Refining a minibinder against an ECF sigma factor from Alcanivorax

The target is an ECF family RNA polymerase sigma subunit from Alcanivorax sp. MD8A, or possibly one domain of it. All structures and outcomes here are computed predictions, with no assay behind them.

Target sequence: MLERLKTVLQVIYLVFNEGYLSARGDSTLRQDLSEEAIRLAELLNALLPEPQPEAMGLLALMLLHHARRHTRLSVDGELVLLEEQDRSQWDQEEIQRADQLIRHALRSQRFGPYTLQAAIAAVHALSPSSDATDWHEIVGLYDVLLQHMPTPVVALNRAGA

Starting design: MTKEEYEEIVDAVFEFLYLAVEKGELDKEIVEKYEKIARAGGDEKSLVDALMEMLIENAKKNQ

Folding the sequences together gives this model.
Amino acid sequence: MLERLKTVLQVIYLVFNEGYLSARGDSTLRQDLSEEAIRLAELLNALLPEPQPEAMGLLALMLLHHARRHTRLSVDGELVLLEEQDRSQWDQEEIQRADQLIRHALRSQRFGPYTLQAAIAAVHALSPSSDATDWHEIVGLYDVLLQHMPTPVVALNRAGA
Amino acid sequence: MTKEEYEEIVDAVFEFLYLAVEKGELDKEIVEKYEKIARAGGDEKSLVDALMEMLIENAKKNQ
């Protein structure tokens, strides 16, 4: 299982994204799938013989996305910009769980792309407002992420920060 | 992807899911049913679709 961990994490995240994005069809069913993907990631972390930073990082990333599940879409079903979302409706318990996982994963010498993506999401989630967001920290985290994933998408996201 | 690459992905995912069955977190018959469906597919979308249906069916049985 450890040699195949990256593959398992990728598939869990794909299932999460299908449920989280409310694809065509029954949206209630899709929301339940994002929660089931989180449960699978929780089970994976519990079943691993030693803590694995990327398994903790993926769980944290999914919790941070799920914490905003009620504010990400408008009443018209369109995506809401992060700075326009009502932060008081975010699930603080999921955010705090994610923060603890990220802190644990970042203390290891073996953190990778999921932990870094989770850390970036956590900077936004832990900021009291959009104006308080620490963009220098976000740029720094993207710089490290680019070393792990030197892709055009990551470079573009870094430039936007 | 090749058929061999796809089957390695399916192997990895179902190795984990069968550990979850051993722990009583997933129903064995449901996981076995969807393993057959996943192996009949050939791409990430068919694997993801099979897993989504498996999780739905498992959740309904445990209600």

The 63-residue binder lays its first and third helices against a helical, largely hydrophobic face of the target. On helix 1, Ile9, Ala12 and Val13 meet the target's Arg4, Thr7 and Val11, while Phe16 sits among the target's Val8, Leu40, Leu43, Leu44 and Leu47. Helix 3, from Glu44 to Ile56, covers a strip that includes target Leu14, Val15, Leu29 and Leu33. Binder Glu15 and the loop residue Glu25 form salt bridges with target Arg4 and Arg39, respectively.

Each variant is built on and compared with the template, meaning the best design so far. Substitutions always refer to the binder.

1. A12N/E25A. Ala12 rests against target Arg4 and Thr7, and Glu25 pairs with target Arg39 while touching Leu43. The variant is a poorer predicted binder. Asn12 gains a hydrogen bond to Arg4 but leaves Thr7, and Ala25 keeps only the Leu43 contact. Losing the charge pair is a plausible cost, though either substitution could be responsible.

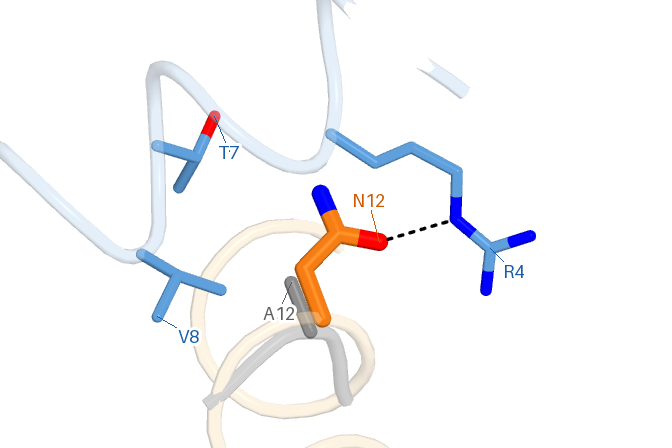
A12N beside target Arg4, Thr7 and Val8, with the old side chain gray, the new one orange and target residues blue. Each close-up shows one of several predicted models, with close polar atoms joined by dashes; the text goes by what most predictions agree on, which may be fewer bonds.

2. F16E/L47S. Phe16 fills its cluster of target valine and leucines, and the binder's Leu47 lies against target Val11. The result is a far poorer predicted binder, with no reliable placement on the target. Both substitutions put polar groups on a hydrophobic face, where they would probably shed water without finding partners.

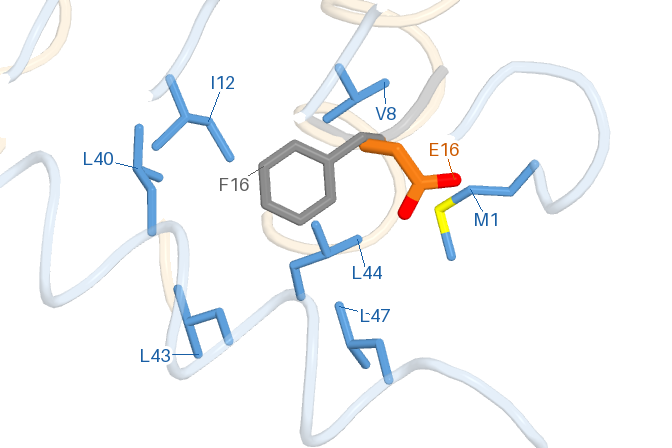
F16E, laid onto the template's pose, among target Met1, Val8, Ile12, Leu40, Leu43, Leu44 and Leu47.

3. E7L/E15D. Glu7 has no consistent contact with the target, while Glu15 pairs with target Arg4. This pair gives a better predicted binder and becomes the template. Leu7 also makes no lasting contact, and Asp15 keeps the salt bridge with a shorter side chain. The contacts do not explain the gain.

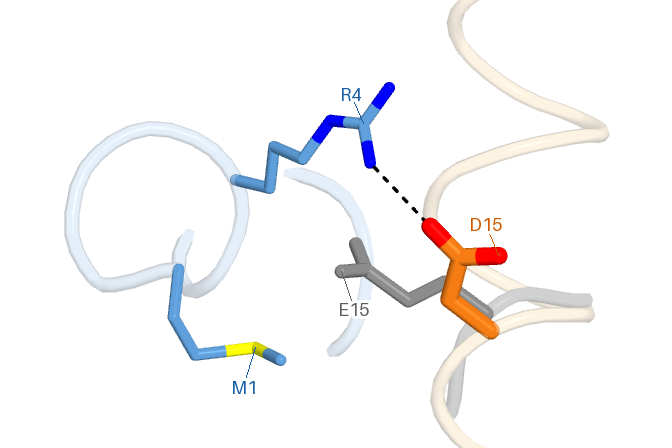
E15D with target Met1 and Arg4.

4. E25D/L26F. In the loop, Glu25 reaches target Arg39 and Leu43, and Leu26 only grazes Arg39. The variant is a much poorer predicted binder. Phe26 now packs against target Leu40 and Leu43, but Asp25 loses the salt bridge despite keeping the charge. Aspartate may be too short here, and the new ring may also disturb the loop.

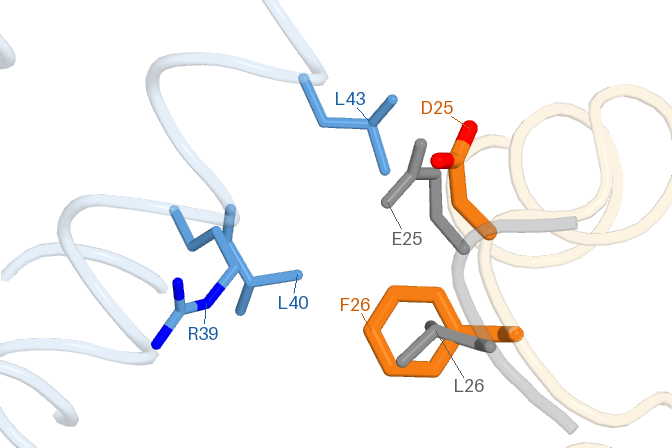
E25D and L26F near target Arg39, Leu40 and Leu43.

5. L19M/V48I. Leu19 brushes target Leu47, and Val48 sits against target Leu14 and Val15. Together the substitutions make a poorer predicted binder. Met19 meets target Leu47 more fully and Ile48 keeps both partners, yet the binder's own Leu47 comes away from target Val11. Extra bulk at position 48 may lift its neighbour off the surface.

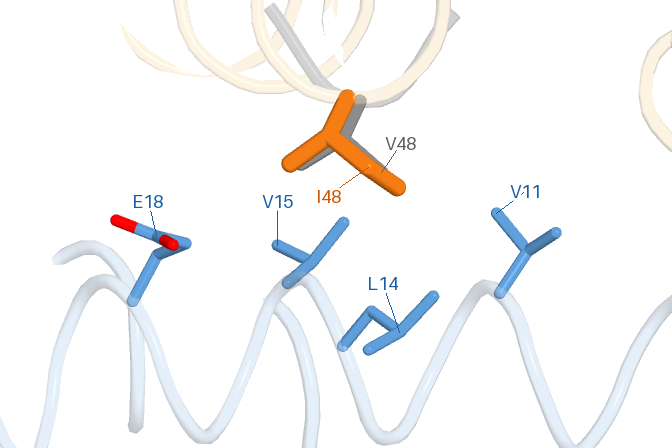
V48I with target Val11, Leu14, Val15 and Glu18.

6. D15S/F16L. Asp15 holds the salt bridge to target Arg4, and in this template Phe16 contacts target Val8, Leu40 and Leu44. A far poorer predicted binder results, and its position on the target is uncertain. Serine has no charge to offer Arg4, and leucine probably fills the hydrophobic site less well than the ring. Their effects cannot be separated.

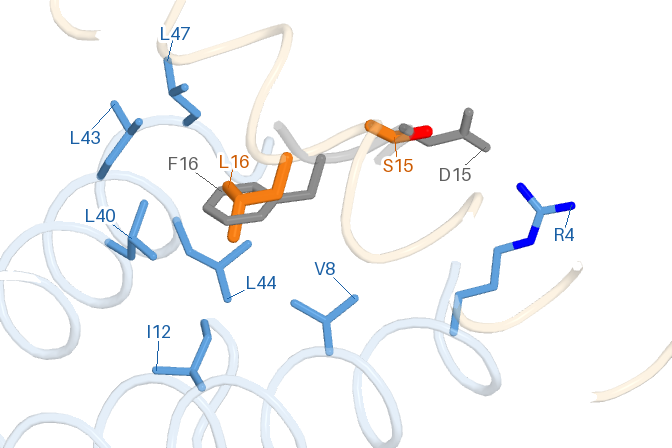
F16L and D15S among target Arg4, Val8, Ile12, Leu40, Leu43, Leu44 and Leu47.

7. F16E/K23H. Phe16 has the same three partners, and Lys23 lies along target Leu47. This too is a much poorer predicted binder, without a dependable docked arrangement. F16E is shared with variant 2, which casts suspicion on a carboxylate among the target's leucines, although histidine may contribute.

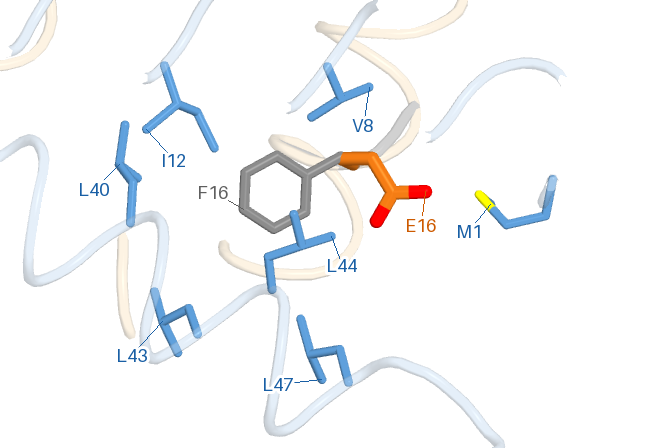
F16E, superimposed on the template's pose, with target Met1, Val8, Ile12, Leu40, Leu43, Leu44 and Leu47.

8. A12L. The template's Ala12 is tucked against target Arg4. This single substitution yields a far poorer predicted binder. Leu12 still touches Arg4, but the salt bridge from binder Asp15 disappears. The larger side chain likely crowds the arginine away from its partner.

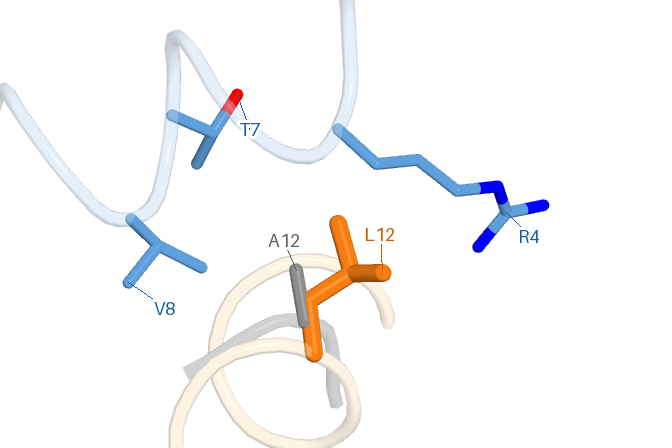
A12L next to target Arg4, Thr7 and Val8.

9. E25I. Glu25 provides both a charge for target Arg39 and packing against target Leu43. With isoleucine there, the design is a much poorer predicted binder. The Leu43 contact survives and binder Leu19 settles against target Leu47, but the salt bridge is gone. This isolates position 25 and, alongside variants 1 and 4, suggests that packing cannot replace a carboxylate long enough to reach Arg39.

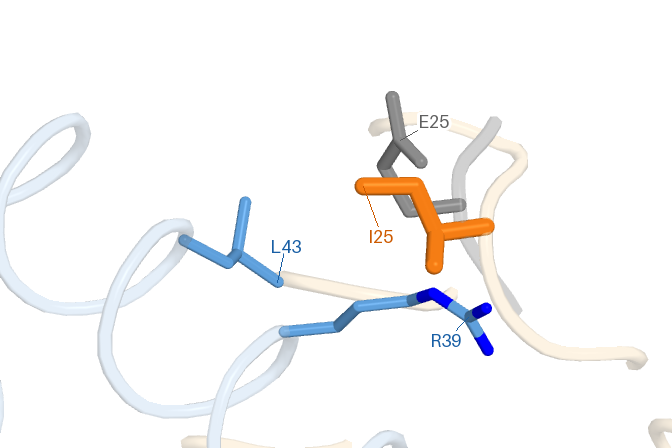
E25I with target Arg39 and Leu43.

10. F16V/L55M. Phe16 contacts target Val8, Leu40 and Leu44, while Leu55 meets target Leu33, Glu36 and Leu40. The variant is a far poorer predicted binder, and no trustworthy binding mode emerges. Both positions stay hydrophobic, so size and shape probably matter, with valine likely to leave much of the ring's space empty.

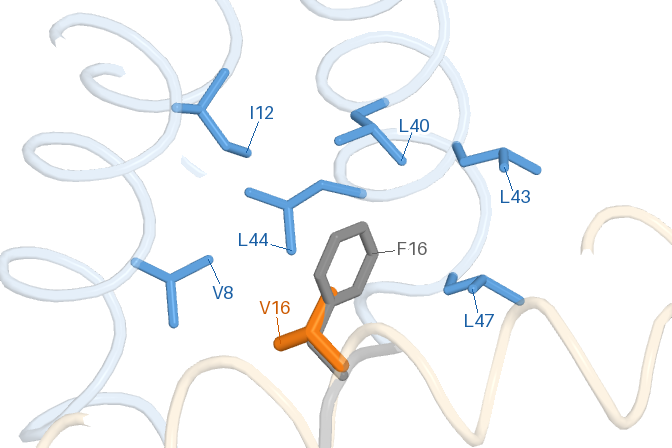
F16V, placed on the template's pose, among target Val8, Ile12, Leu40, Leu43, Leu44 and Leu47.

11. L17M/L51Y. Leu17 makes only glancing contact with target Leu40, and Leu51 packs against target Val15. These changes produce a much poorer predicted binder that cannot be placed with confidence. Tyrosine's ring and hydroxyl may not fit this nonpolar spot, but a role for Met17 cannot be excluded.

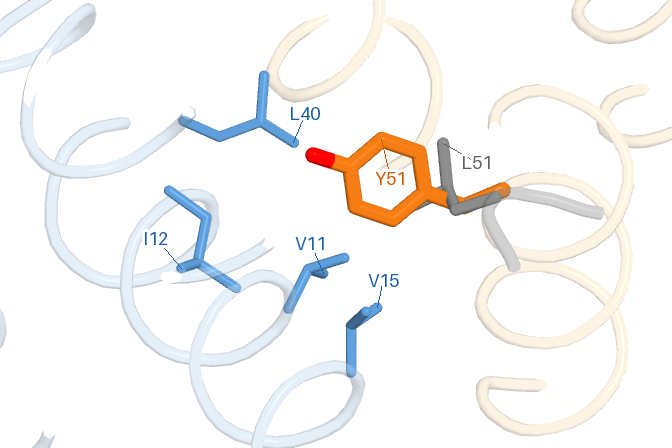
L51Y with target Val11, Ile12, Val15 and Leu40.

12. F16M/E25Q. Phe16 occupies the site lined by target Val8, Leu40 and Leu44, and Glu25 pairs with target Arg39. The outcome is a far poorer predicted binder with an ill-defined pose. Methionine is hydrophobic but lacks the rigid ring, and glutamine has glutamate's length without its charge. Either loss could account for the result.

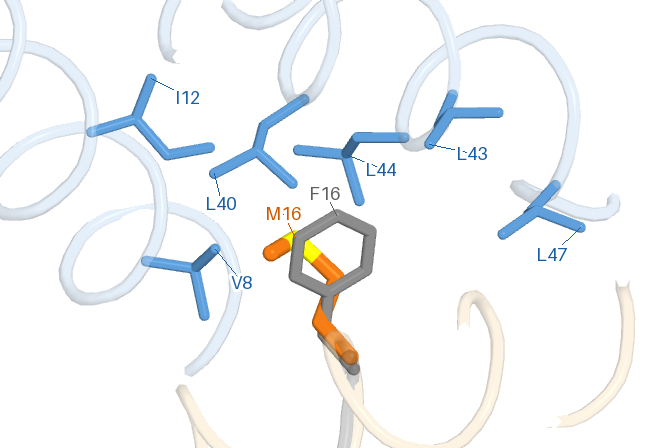
F16M among target Val8, Ile12, Leu40, Leu43, Leu44 and Leu47.

13. I56L. Toward the end of helix 3, Ile56 just reaches target Leu29. The variant is a better predicted binder and takes over as the template. Leu56 now packs properly against Leu29. Leucine is the same size but branches farther from the backbone, which probably puts its methyl groups in better reach and also suits a helix.

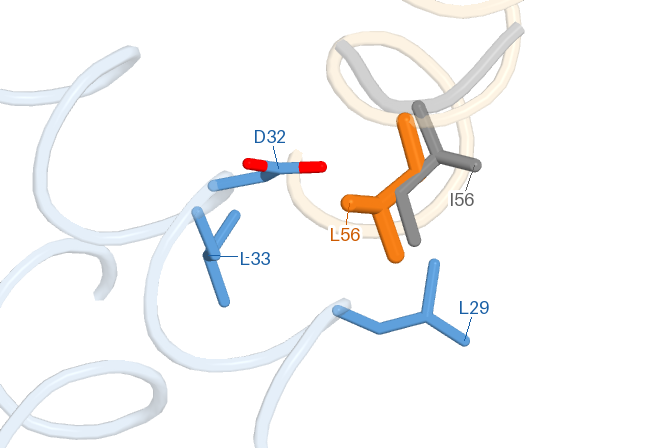
I56L beside target Leu29, Asp32 and Leu33.

14. A20L/M52A. Ala20 makes only marginal contact with target Leu43 and Leu47, while Met52 lies against target Glu18 and Leu33. A better predicted binder results, and both substitutions enter the template. Leu20 packs against both leucines, and Ala52 retains Leu33. Target Glu18 now touches binder Val48 and lies near binder Asp49, a potentially repulsive pairing. Filling the gap at position 20 may help, as may letting helix 3 settle closer, but neither is tested alone.

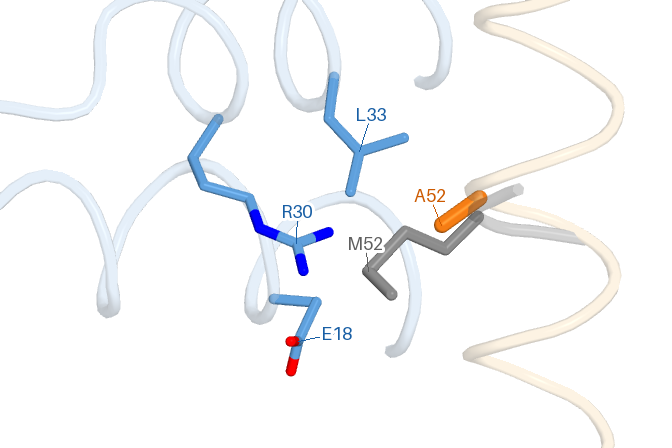
M52A with target Glu18, Arg30 and Leu33.

15. D15E/E44V. Asp15 both packs and pairs with target Arg4, and Glu44 leans on target Leu14. The variant is neither a better nor a poorer predicted binder, so the template stays. Glu15 keeps the salt bridge without the packing, and Val44 scarcely reaches Leu14. Either acid appears able to serve Arg4, which cautions against crediting aspartate alone in variant 3.

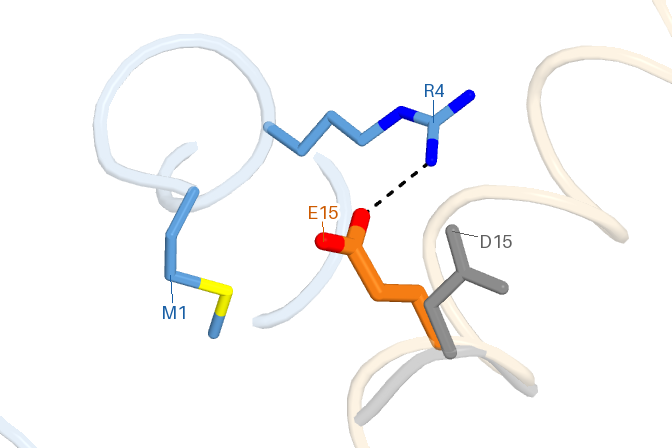
D15E with target Met1 and Arg4.

16. A12G/L20Y. Ala12 touches target Arg4 and Thr7, and Leu20 covers target Leu43 and Leu47. This combination is a far poorer predicted binder. Gly12 only skims target Arg4 and Val8. Tyr20 packs against target Leu40, Leu43, Leu44 and Leu47 and hydrogen bonds to the backbone of Leu40 and Leu44, while binder Leu17 gains target Leu40. However, binder Asp15, Phe16 and Leu47 lose their packing against target Arg4, Leu47 and Val11, respectively. Tyrosine may win its contacts by displacing others, and glycine may loosen helix 1.

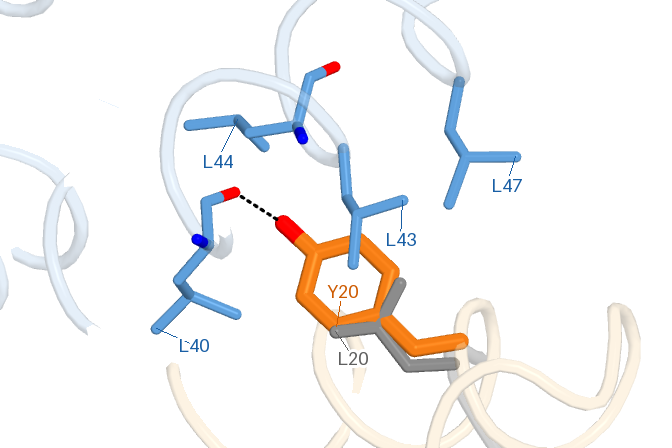
L20Y among target Leu40, Leu43, Leu44 and Leu47.

17. E44L. Glu44 rests against target Leu14. The variant is about as good a predicted binder as the template and is not carried forward. Leu44 keeps that contact, while binder Ala12 loses its packing against target Arg4. As with valine, a nonpolar side chain brings no evident benefit, perhaps because glutamate's methylene groups already supply what Leu14 needs.

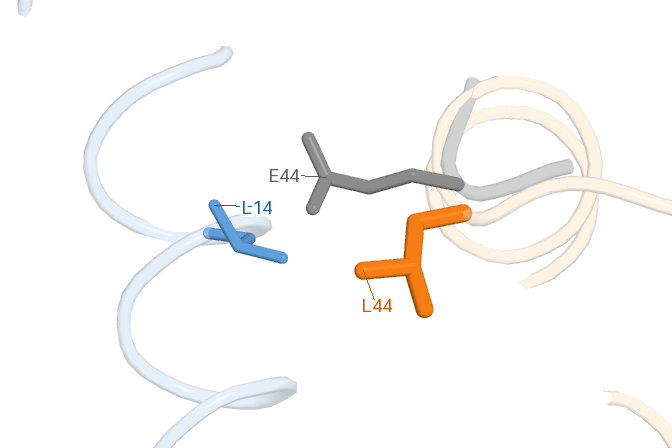
E44L beside target Leu14.

The best design overall is variant 14, which carries E7L/E15D/A20L/M52A/I56L. It is a far better predicted binder than the starting design, and its interface is modelled with confidence.

Final design: MTKEEYLEIVDAVFDFLYLLVEKGELDKEIVEKYEKIARAGGDEKSLVDALAEMLLENAKKNQ

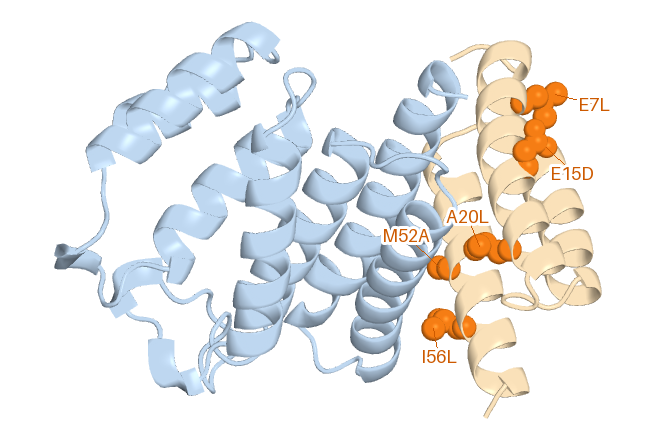
The whole final complex, with the target pale blue, the binder pale orange and side chains that differ from the start as orange spheres.

Against this target, the predictions favor a closely fitted hydrophobic face flanked by two salt bridges. Binder position 16 appears to need phenylalanine against target Val8, Leu44 and Leu47, although every replacement comes with a second substitution. Position 25 wants glutamate for target Arg39. Position 15 accepts either acid for target Arg4, with alanine at 12 leaving that pair room.

Leucine is favored at binder position 56, against target Leu29, and the combination of Leu20 and Ala52 suits the target's Leu43, Leu47 and Leu33. The binder's Leu47, Val48, Leu51 and Leu55 complete the aliphatic face of helix 3, while position 44 tolerates glutamate, valine or leucine. The predictions argue against polar groups in the hydrophobic centre, shortening or neutralizing Glu25, and added bulk that gains contacts at the expense of its neighbours.